User: A loop proline lies at the heart of a site on ribonuclease VapC from Planctomycetota, and I have a 68-residue minibinder designed to cover it.

Target sequence: MLVYLDSVICIYAVEGAPSFQARARARLAKAVAAKGIPVISDLTWLECRFKPIRLRDAVGLAEMEAFLNSSDVLRAPITTTVFERACQIRARHNFRLADALHLAAAIEPGCDLFLTNDHRLGKFPDIAVEVLG

Starting binder: MSAKDIREFLEELKKSPLKDYYLVMAHLVRKGDDERLKNWVKDLLRVAGLEEVSVDEFAKVVREYVLQ

A model of the two together, with the target as the first chain:
């Protein structure tokens, strides 16, 4: 079972306010206990590191990189086919580009679940979407 | 590349910086998603400099390797 993490889920797990962090961490722990593998992409790498880089927060950046580089996390490559699918998703659903890219990056490696906090994505039909919180 | 060569390549792939390609391909084999499997095989062969290798033959060996 592959569980794709929207960037906000990673952000909550590493640096979120205590209640958001606890929920994200609990949900990730539940997935791992059920033999699920968390999946991220290069877009996750970009989006999670932007704020600590902008703020020159070396400690926060190191904590985020430790999470994203964990051997327990699969980083699915972004391929030309991912971009092609993202284009189709955006054209059909008028999602923001980043959302379409995350969805495509989850679909192409065959992820079983897309975990997000964004209710607007909850009805997307091409992958199971779970909205946290 | 022979089937033996492909199996040896897969053994090395699992220990390399490209191991996530193996994990994705193995997952797609277990789901029976042949079309996506071949897309990932094609990209792997391009990145590894093996574009002359048949995607179909490589994918066949991947399926056998994962399912045995």
């Amino acid at each position: 079972m592959l569980v794709y993490l929207d960037s906000v889920i990673c952000i909550y797990a590493v640096e979120g306010a205590p209640s958001f962090q606890a929920r994200a961490r609990a949900r990730l722990a539940k997935a791992v206990a059920a033999k699920g593998i968390p999946v991220i992409s290069d877009l996750t790498w970009l989006e999670c590191r932007f704020k600590p880089i902008r703020l020159r927060d070396a400690v926060g950046l190191a904590e985020m990189e430790a999470f994203l580089n964990s051997s327990d996390v699969l980083r699915a490559p972004i391929t030309t086919t991912v971009f092609e699918r993202a284009c189709q998703i955006r054209a059909r659903h008028n999602f923001r580009l980043a959302d379409a890219l995350h969805l495509a990056a989850a679909i192409e490696p065959g992820c079983d679940l897309f975990l997000t906090n964004d209710h607007r994505l909850g009805k997307f039909p091409d992958i199971a979407v779970e909205v946290l919180g | 590349m022979s089937a033996k060569d492909i199996r040896e390549f897969l053994e090395e792939l699992k220990k390399s910086p490209l191991k996530d390609y193996y994990l994705v391909m193995a997952h797609l084999v277990r789901k029976g998603d042949d079309e996506r499997l071949k897309n990932w095989v094609k990209d792997l062969l391009r990145v590894a400099g093996l574009e002359e290798v048949s995607v179909d033959e490589f994918a066949k060996v991947v399926r056998e390797y994962v399912l045995q």

How do they fit together?

Reply: All structures and binding changes here are computed predictions, not measurements. That proline is the target's P109, covered by the binder's V24, L28 and W40. The binder's helix 2 lies across target residues L2, L74 and P77 and reaches G110 and D112, while helix 3 meets the target's T79, I107 and E108. Each variant is compared with the parent, meaning the best design so far.

User: Does K31N with W40K improve complementarity at the interface?

Reply: No, predicted binding worsens sharply. In the parent, K31 hydrogen-bonds to the target's G110 backbone and forms a salt bridge with D112. W40 spreads over the target's P77, T79, E108 and P109 and hydrogen-bonds to the E108 backbone. The variant has no reliable placement, plausibly because it gives up both a charge pair and a broad ring.

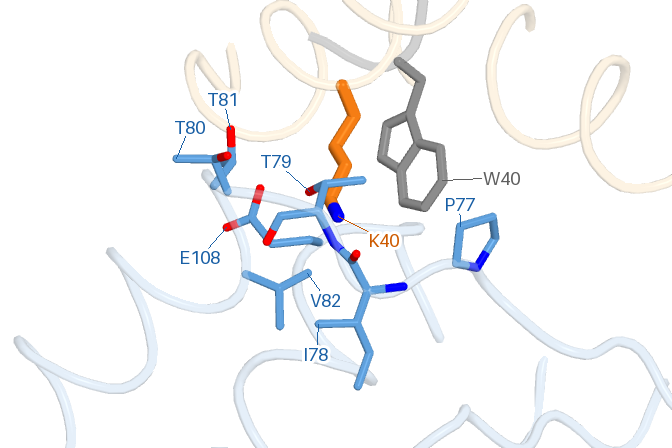
W40K overlaid on the parent's pose near target P77, T79 and E108, with the old side chain gray, the new one orange and target residues blue. These views use one predicted model apiece and draw its polar contacts as dashes; some don't hold up in repeat predictions, and the text doesn't count them.

User: Relative to the parent, would R36K with W40F be expected to raise or lower binding?

Reply: Lower it, most likely. K36 rests against the target's I107 and E108 but lacks arginine's hydrogen bond to the I107 backbone. Of tryptophan's partners, the smaller F40 keeps only P77. The binder's N39 gains contact with target T81, and its D43 a hydrogen bond to target T79, but these apparently cannot compensate.

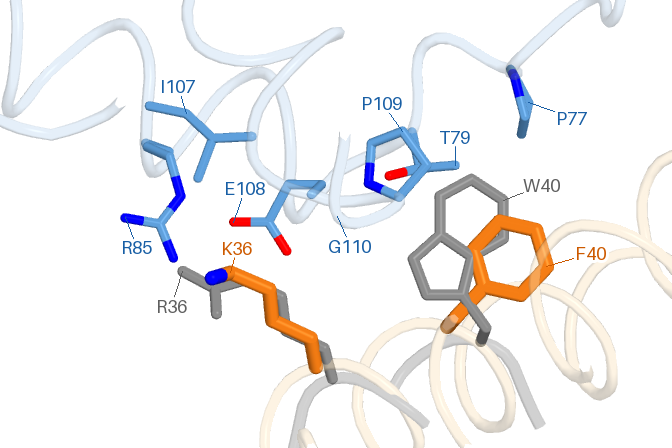
W40F and R36K beside target P77, I107, E108 and P109.

User: So if I introduce L23I and K31R, does predicted binding go down?

Reply: Yes, it is predicted to drop steeply, with no dependable bound structure. The parent's L23 touches target L74, and its K31 engages target G110 and D112. Both swaps preserve chemical character, so shape may matter at one position or both.

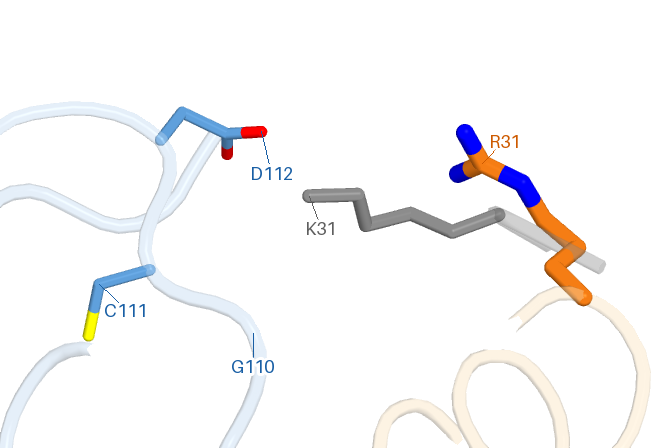
K31R overlaid on the parent's pose near target G110, C111 and D112.

User: Can you tell me whether R36I damages the interface?

Reply: Yes, binding likely suffers. R36 sits near the target's R85, another positive charge, but also hydrogen-bonds to the I107 backbone and leans on E108. Isoleucine removes the repulsion along with the reach and the hydrogen-bond donor. That seems a poor trade, though the variant's position is uncertain.

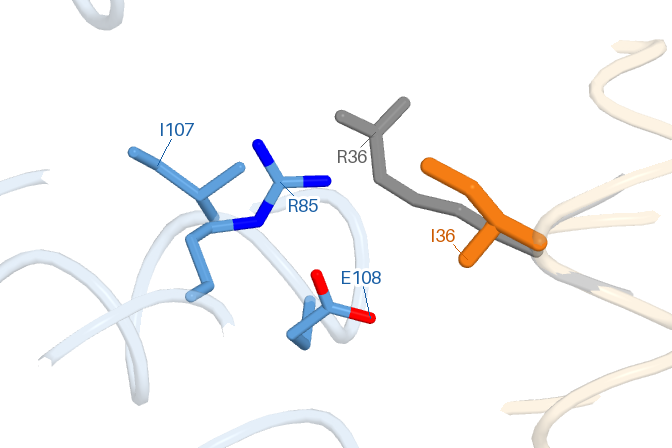
R36I beside target R85, I107 and E108.

User: Do Y21F and V24Y improve the fit?

Reply: No, modelled binding worsens, and no clear docking emerges. The parent's Y21 lies on target P77, and its V24 on target L74 and P109. Tyrosine may be too large for valine's space, but the hydroxyl lost at position 21 could also contribute.

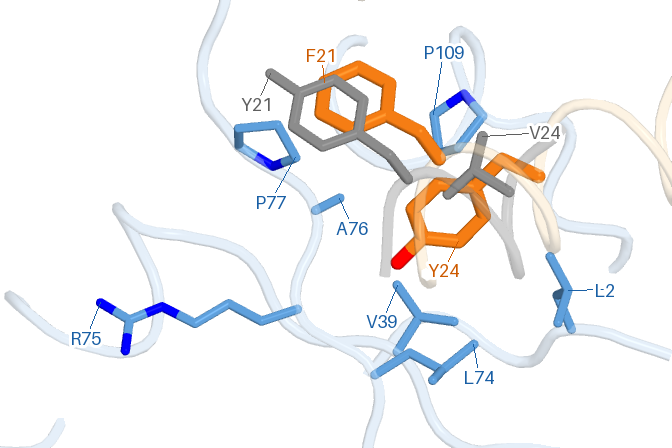
V24Y and Y21F near target L74, P77 and P109.

User: Would H27K with N39D be expected to raise or lower binding?

Reply: Lower it greatly, most likely. H27 nestles against the target's L2 and G110 and hydrogen-bonds to the G110 backbone, while N39 only grazes target T81 and E108. The variant cannot be placed reliably. Lysine may be a poor substitute for the compact ring, and aspartate may repel E108.

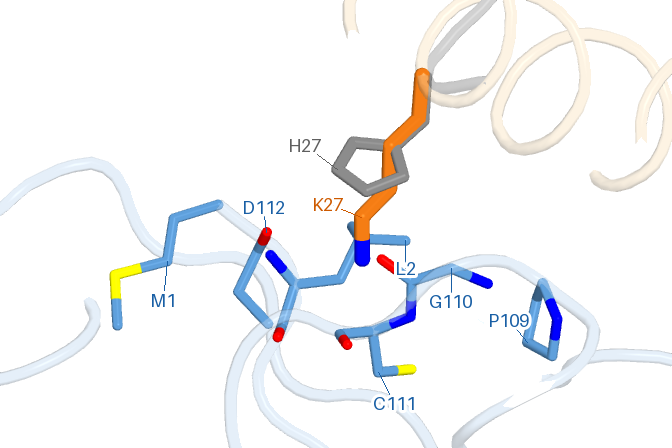
H27K overlaid on the parent's pose near target L2, P109 and G110.

User: If I introduce V24I and L67N, does modelled binding go down?

Reply: No, predicted binding rises substantially, and this variant becomes the parent. I24 keeps the target's L74 and P109 and also reaches A76, while the binder's D20 gains a hydrogen bond to the target's R75 backbone. Position 67, in helix 4, has no lasting target contact before or after. Isoleucine's extra carbon filling a gap is the simplest explanation, though the swaps are not tested separately.

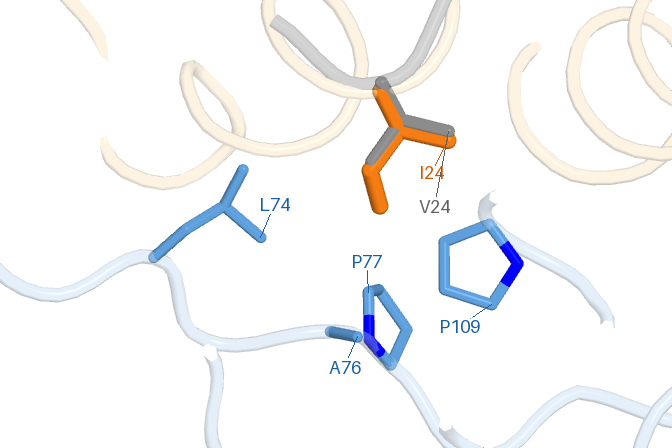
V24I among target L74, A76, P77 and P109.

User: Would you be able to tell me whether I24Y harms this interface?

Reply: Yes, binding likely suffers badly. Isoleucine's fit against the target's L74, A76 and P109 gives way to an uncertain arrangement. Here tyrosine is the only swap, which strengthens the inference that this space cannot take a large ring.

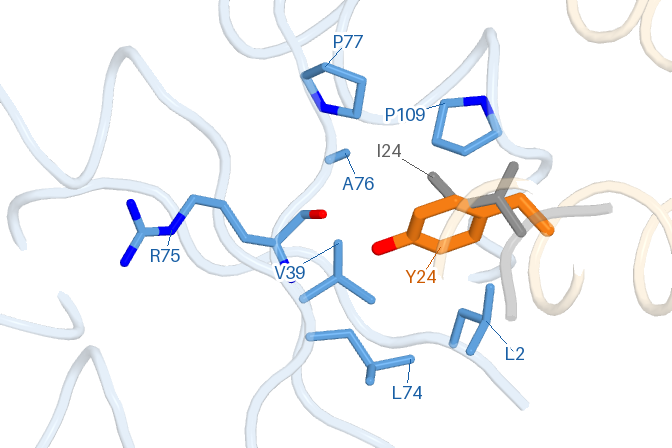
I24Y near target L2, L74, A76 and P109.

User: Does D43G improve complementarity?

Reply: No, computed binding is much worse. D43 rests on the target's T79, whereas glycine makes no stable contact, and the bond from binder D20 to target R75 also disappears. Glycine's flexibility may additionally loosen helix 3, which carries W40.

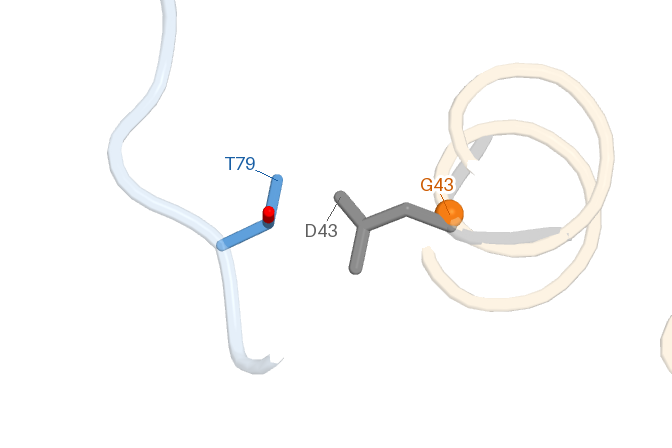
D43G beside target T79.

User: Relative to the parent, would D20S with L28K be expected to raise or lower binding?

Reply: Most likely lower it a great deal, leaving no convincing complex. D20 touches the target's L74 and bonds to the R75 backbone, and L28 covers target P109. Serine may fall short of that strand, while lysine brings a charge to a nonpolar contact. Either could be responsible.

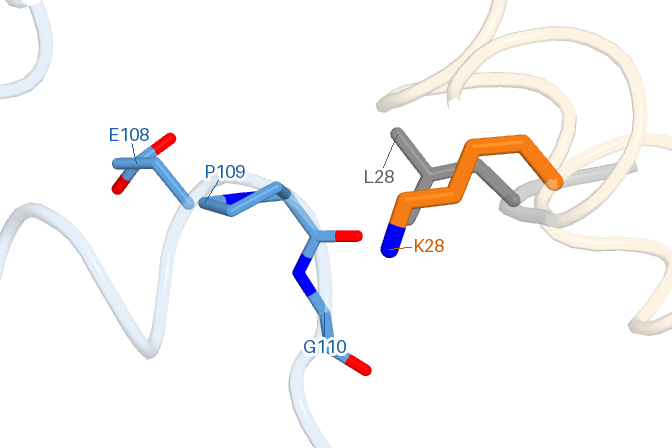
L28K beside target E108, P109 and G110.

User: So with N39P, does predicted binding go down?

Reply: Yes, it is expected to fall sharply. In this parent N39 sits against the target's T81, and the variant finds no definite pose. Proline lacks the backbone NH that a helix uses for hydrogen bonding, so it probably distorts helix 3 right beside the binder's W40.

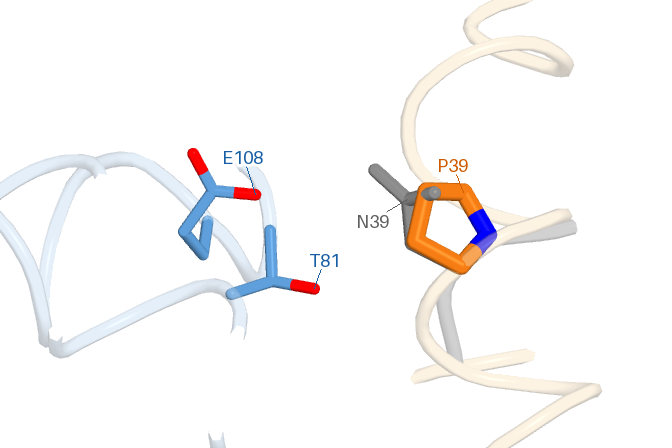
N39P overlaid on the parent's pose near target T81 and E108.

User: Can you say whether I24V with L28A damages the interface?

Reply: Yes, binding likely suffers severely. V24 loses target A76, and A28 no longer reaches target P109. The binder's R36 shifts from target R85 toward P109 and G110 and bonds to the E108 backbone, but K31 loses its bond to target G110 and D20 leaves target L74. Trimming both side chains probably leaves the nonpolar centre underfilled.

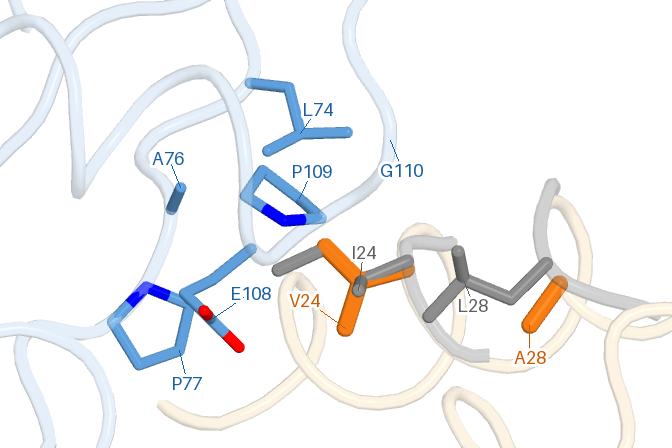
I24V and L28A near target L74, A76 and P109.

User: Does D20Y make the surfaces more complementary?

Reply: No, predicted binding worsens greatly. Tyrosine keeps the target's L74 and adds P77, but gives up the R75 backbone bond. The binder's Y21 also loses its hold on P77, suggesting that the new ring displaces its neighbour.

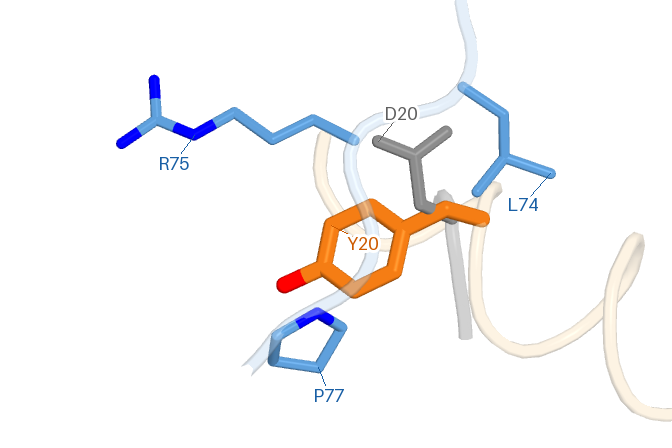
D20Y beside target L74, R75 and P77.

User: Is Y21F with L28M predicted to raise or lower binding?

Reply: Lower it, most likely by a wide margin. The parent's Y21 and L28 cover the target's P77 and P109, respectively. The missing hydroxyl or methionine's greater flexibility could matter, but without a trustworthy structure the contacts do not explain so large a loss.

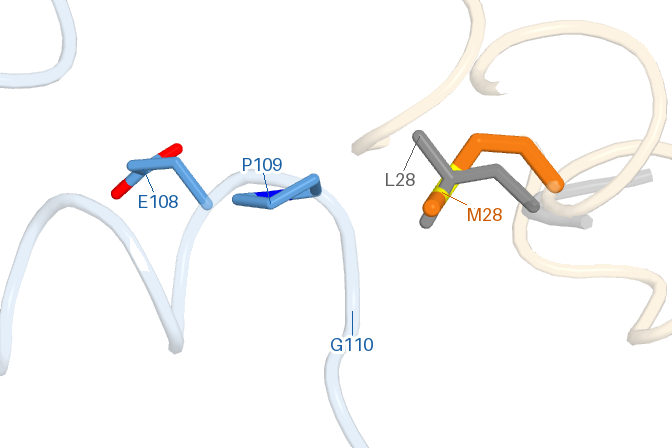
L28M beside target E108, P109 and G110.

User: If I introduce D20F, does computed binding drop?

Reply: Yes, modelled binding drops. Like tyrosine, phenylalanine touches the target's L74 and P77 without bonding to R75. The binder's Y21 again loses P77, and its I24 loses target A76. An aromatic ring here seems to disturb the packing around it.

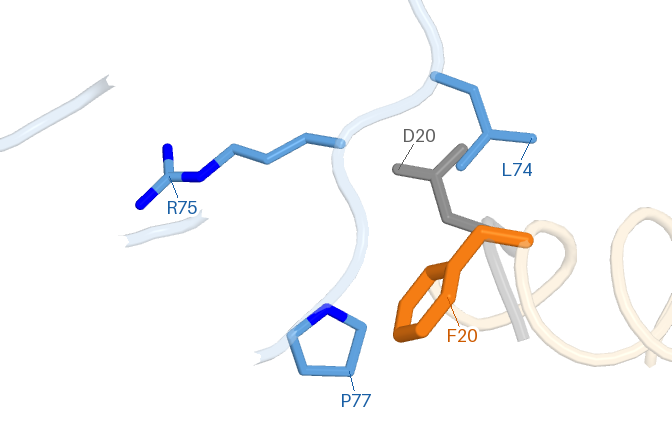
D20F beside target L74, R75 and P77.

User: Could you tell me whether L28I with K31N hurts the interface?

Reply: Yes, binding likely suffers heavily, and the binder's placement becomes unclear. Isoleucine branches closer to the backbone than leucine and may cover target P109 less well. Short, neutral asparagine cannot replace lysine's salt bridge to target D112 and may miss G110. The two effects cannot be separated.

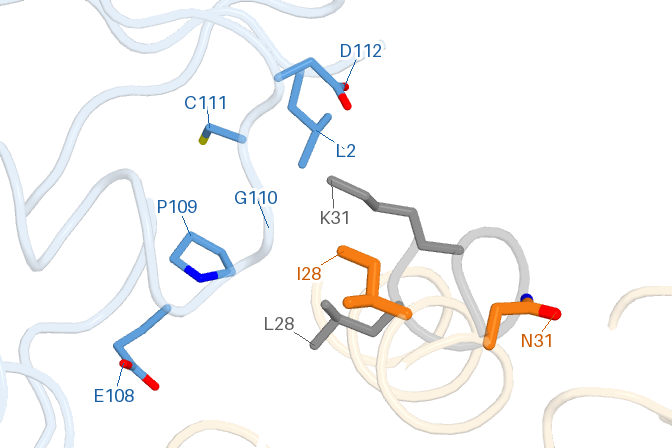
L28I and K31N overlaid on the parent's pose near target P109, G110 and D112.

User: Does H27I improve the fit to the target?

Reply: No, computed binding is far weaker, with no settled pose. Isoleucine could in principle lie against the target's L2, but its side chain cannot make histidine's hydrogen bond to the G110 backbone. This single swap suggests that the position needs the polar group, the flat shape or both.

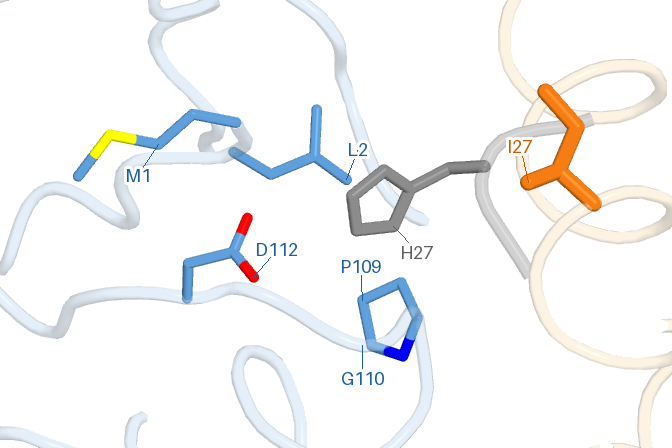
H27I overlaid on the parent's pose near target L2, P109 and G110.

User: Relative to the parent, would N39T be expected to raise or lower binding?

Reply: Neither; it would likely leave binding about the same, so the parent keeps N39. Threonine touches the target's T81 just as asparagine does. This position appears to accept another small polar residue, in contrast to proline.

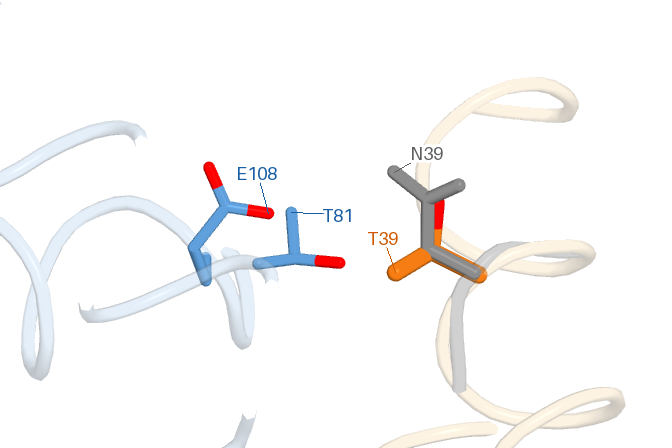
N39T beside target T81 and E108.

User: So if I introduce D20Q, does modelled binding go down?

Reply: No, it is predicted to go up, and the swap is carried forward. Glutamine keeps the target's L74 and adds P77, at the cost of the R75 backbone bond. The aromatic swaps make the same trade, but here the binder's Y21 stays on P77 and its I24 stays on target A76. A slender, flexible side chain can probably add contact without crowding its neighbours.

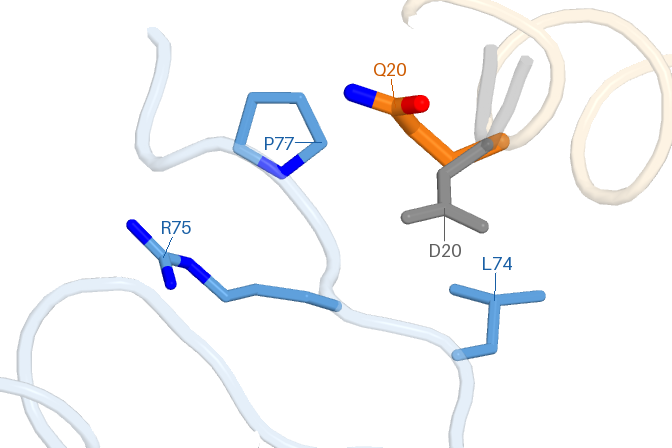
D20Q beside target L74, R75 and P77.

User: Which design is best overall?

Reply: The one carrying D20Q, V24I and L67N. It is predicted to bind far better than the starting design, with a confidently modelled interface.

Final binder: MSAKDIREFLEELKKSPLKQYYLIMAHLVRKGDDERLKNWVKDLLRVAGLEEVSVDEFAKVVREYVNQ

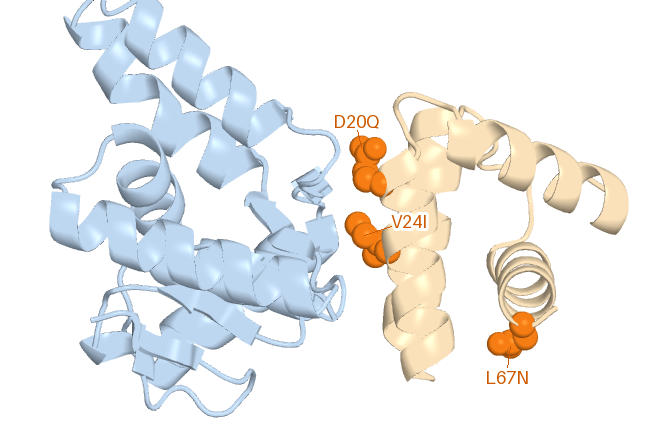
The whole final complex, with the target pale blue, the binder pale orange and the side chains from D20Q, V24I and L67N as orange spheres.

User: What does this target want from a binder?

Reply: The predictions favor a snug nonpolar centre over the target's L74, A76, P77 and P109. The binder supplies it with medium-sized aliphatic side chains at L23, I24 and L28, and rings at Y21 and W40. Beside them, position 20 does best with flexible glutamine.

Around that centre they favor polar groups that reach the target's loop and the adjoining helix: H27 for the G110 backbone, K31 for G110 and D112, and R36, which forms a salt bridge with target E108 in the final design. D43 is best kept against target T79, while position 39 takes asparagine or threonine. The case for binder positions 21, 23, 28, 31 and 40 is less certain, since they change only in paired swaps.

On the binder, the predictions argue against aromatic rings at 20 or 24, glycine or proline in helix 3, shrinking the central side chains, and replacing the polar groups at 27 or 36 with purely nonpolar ones.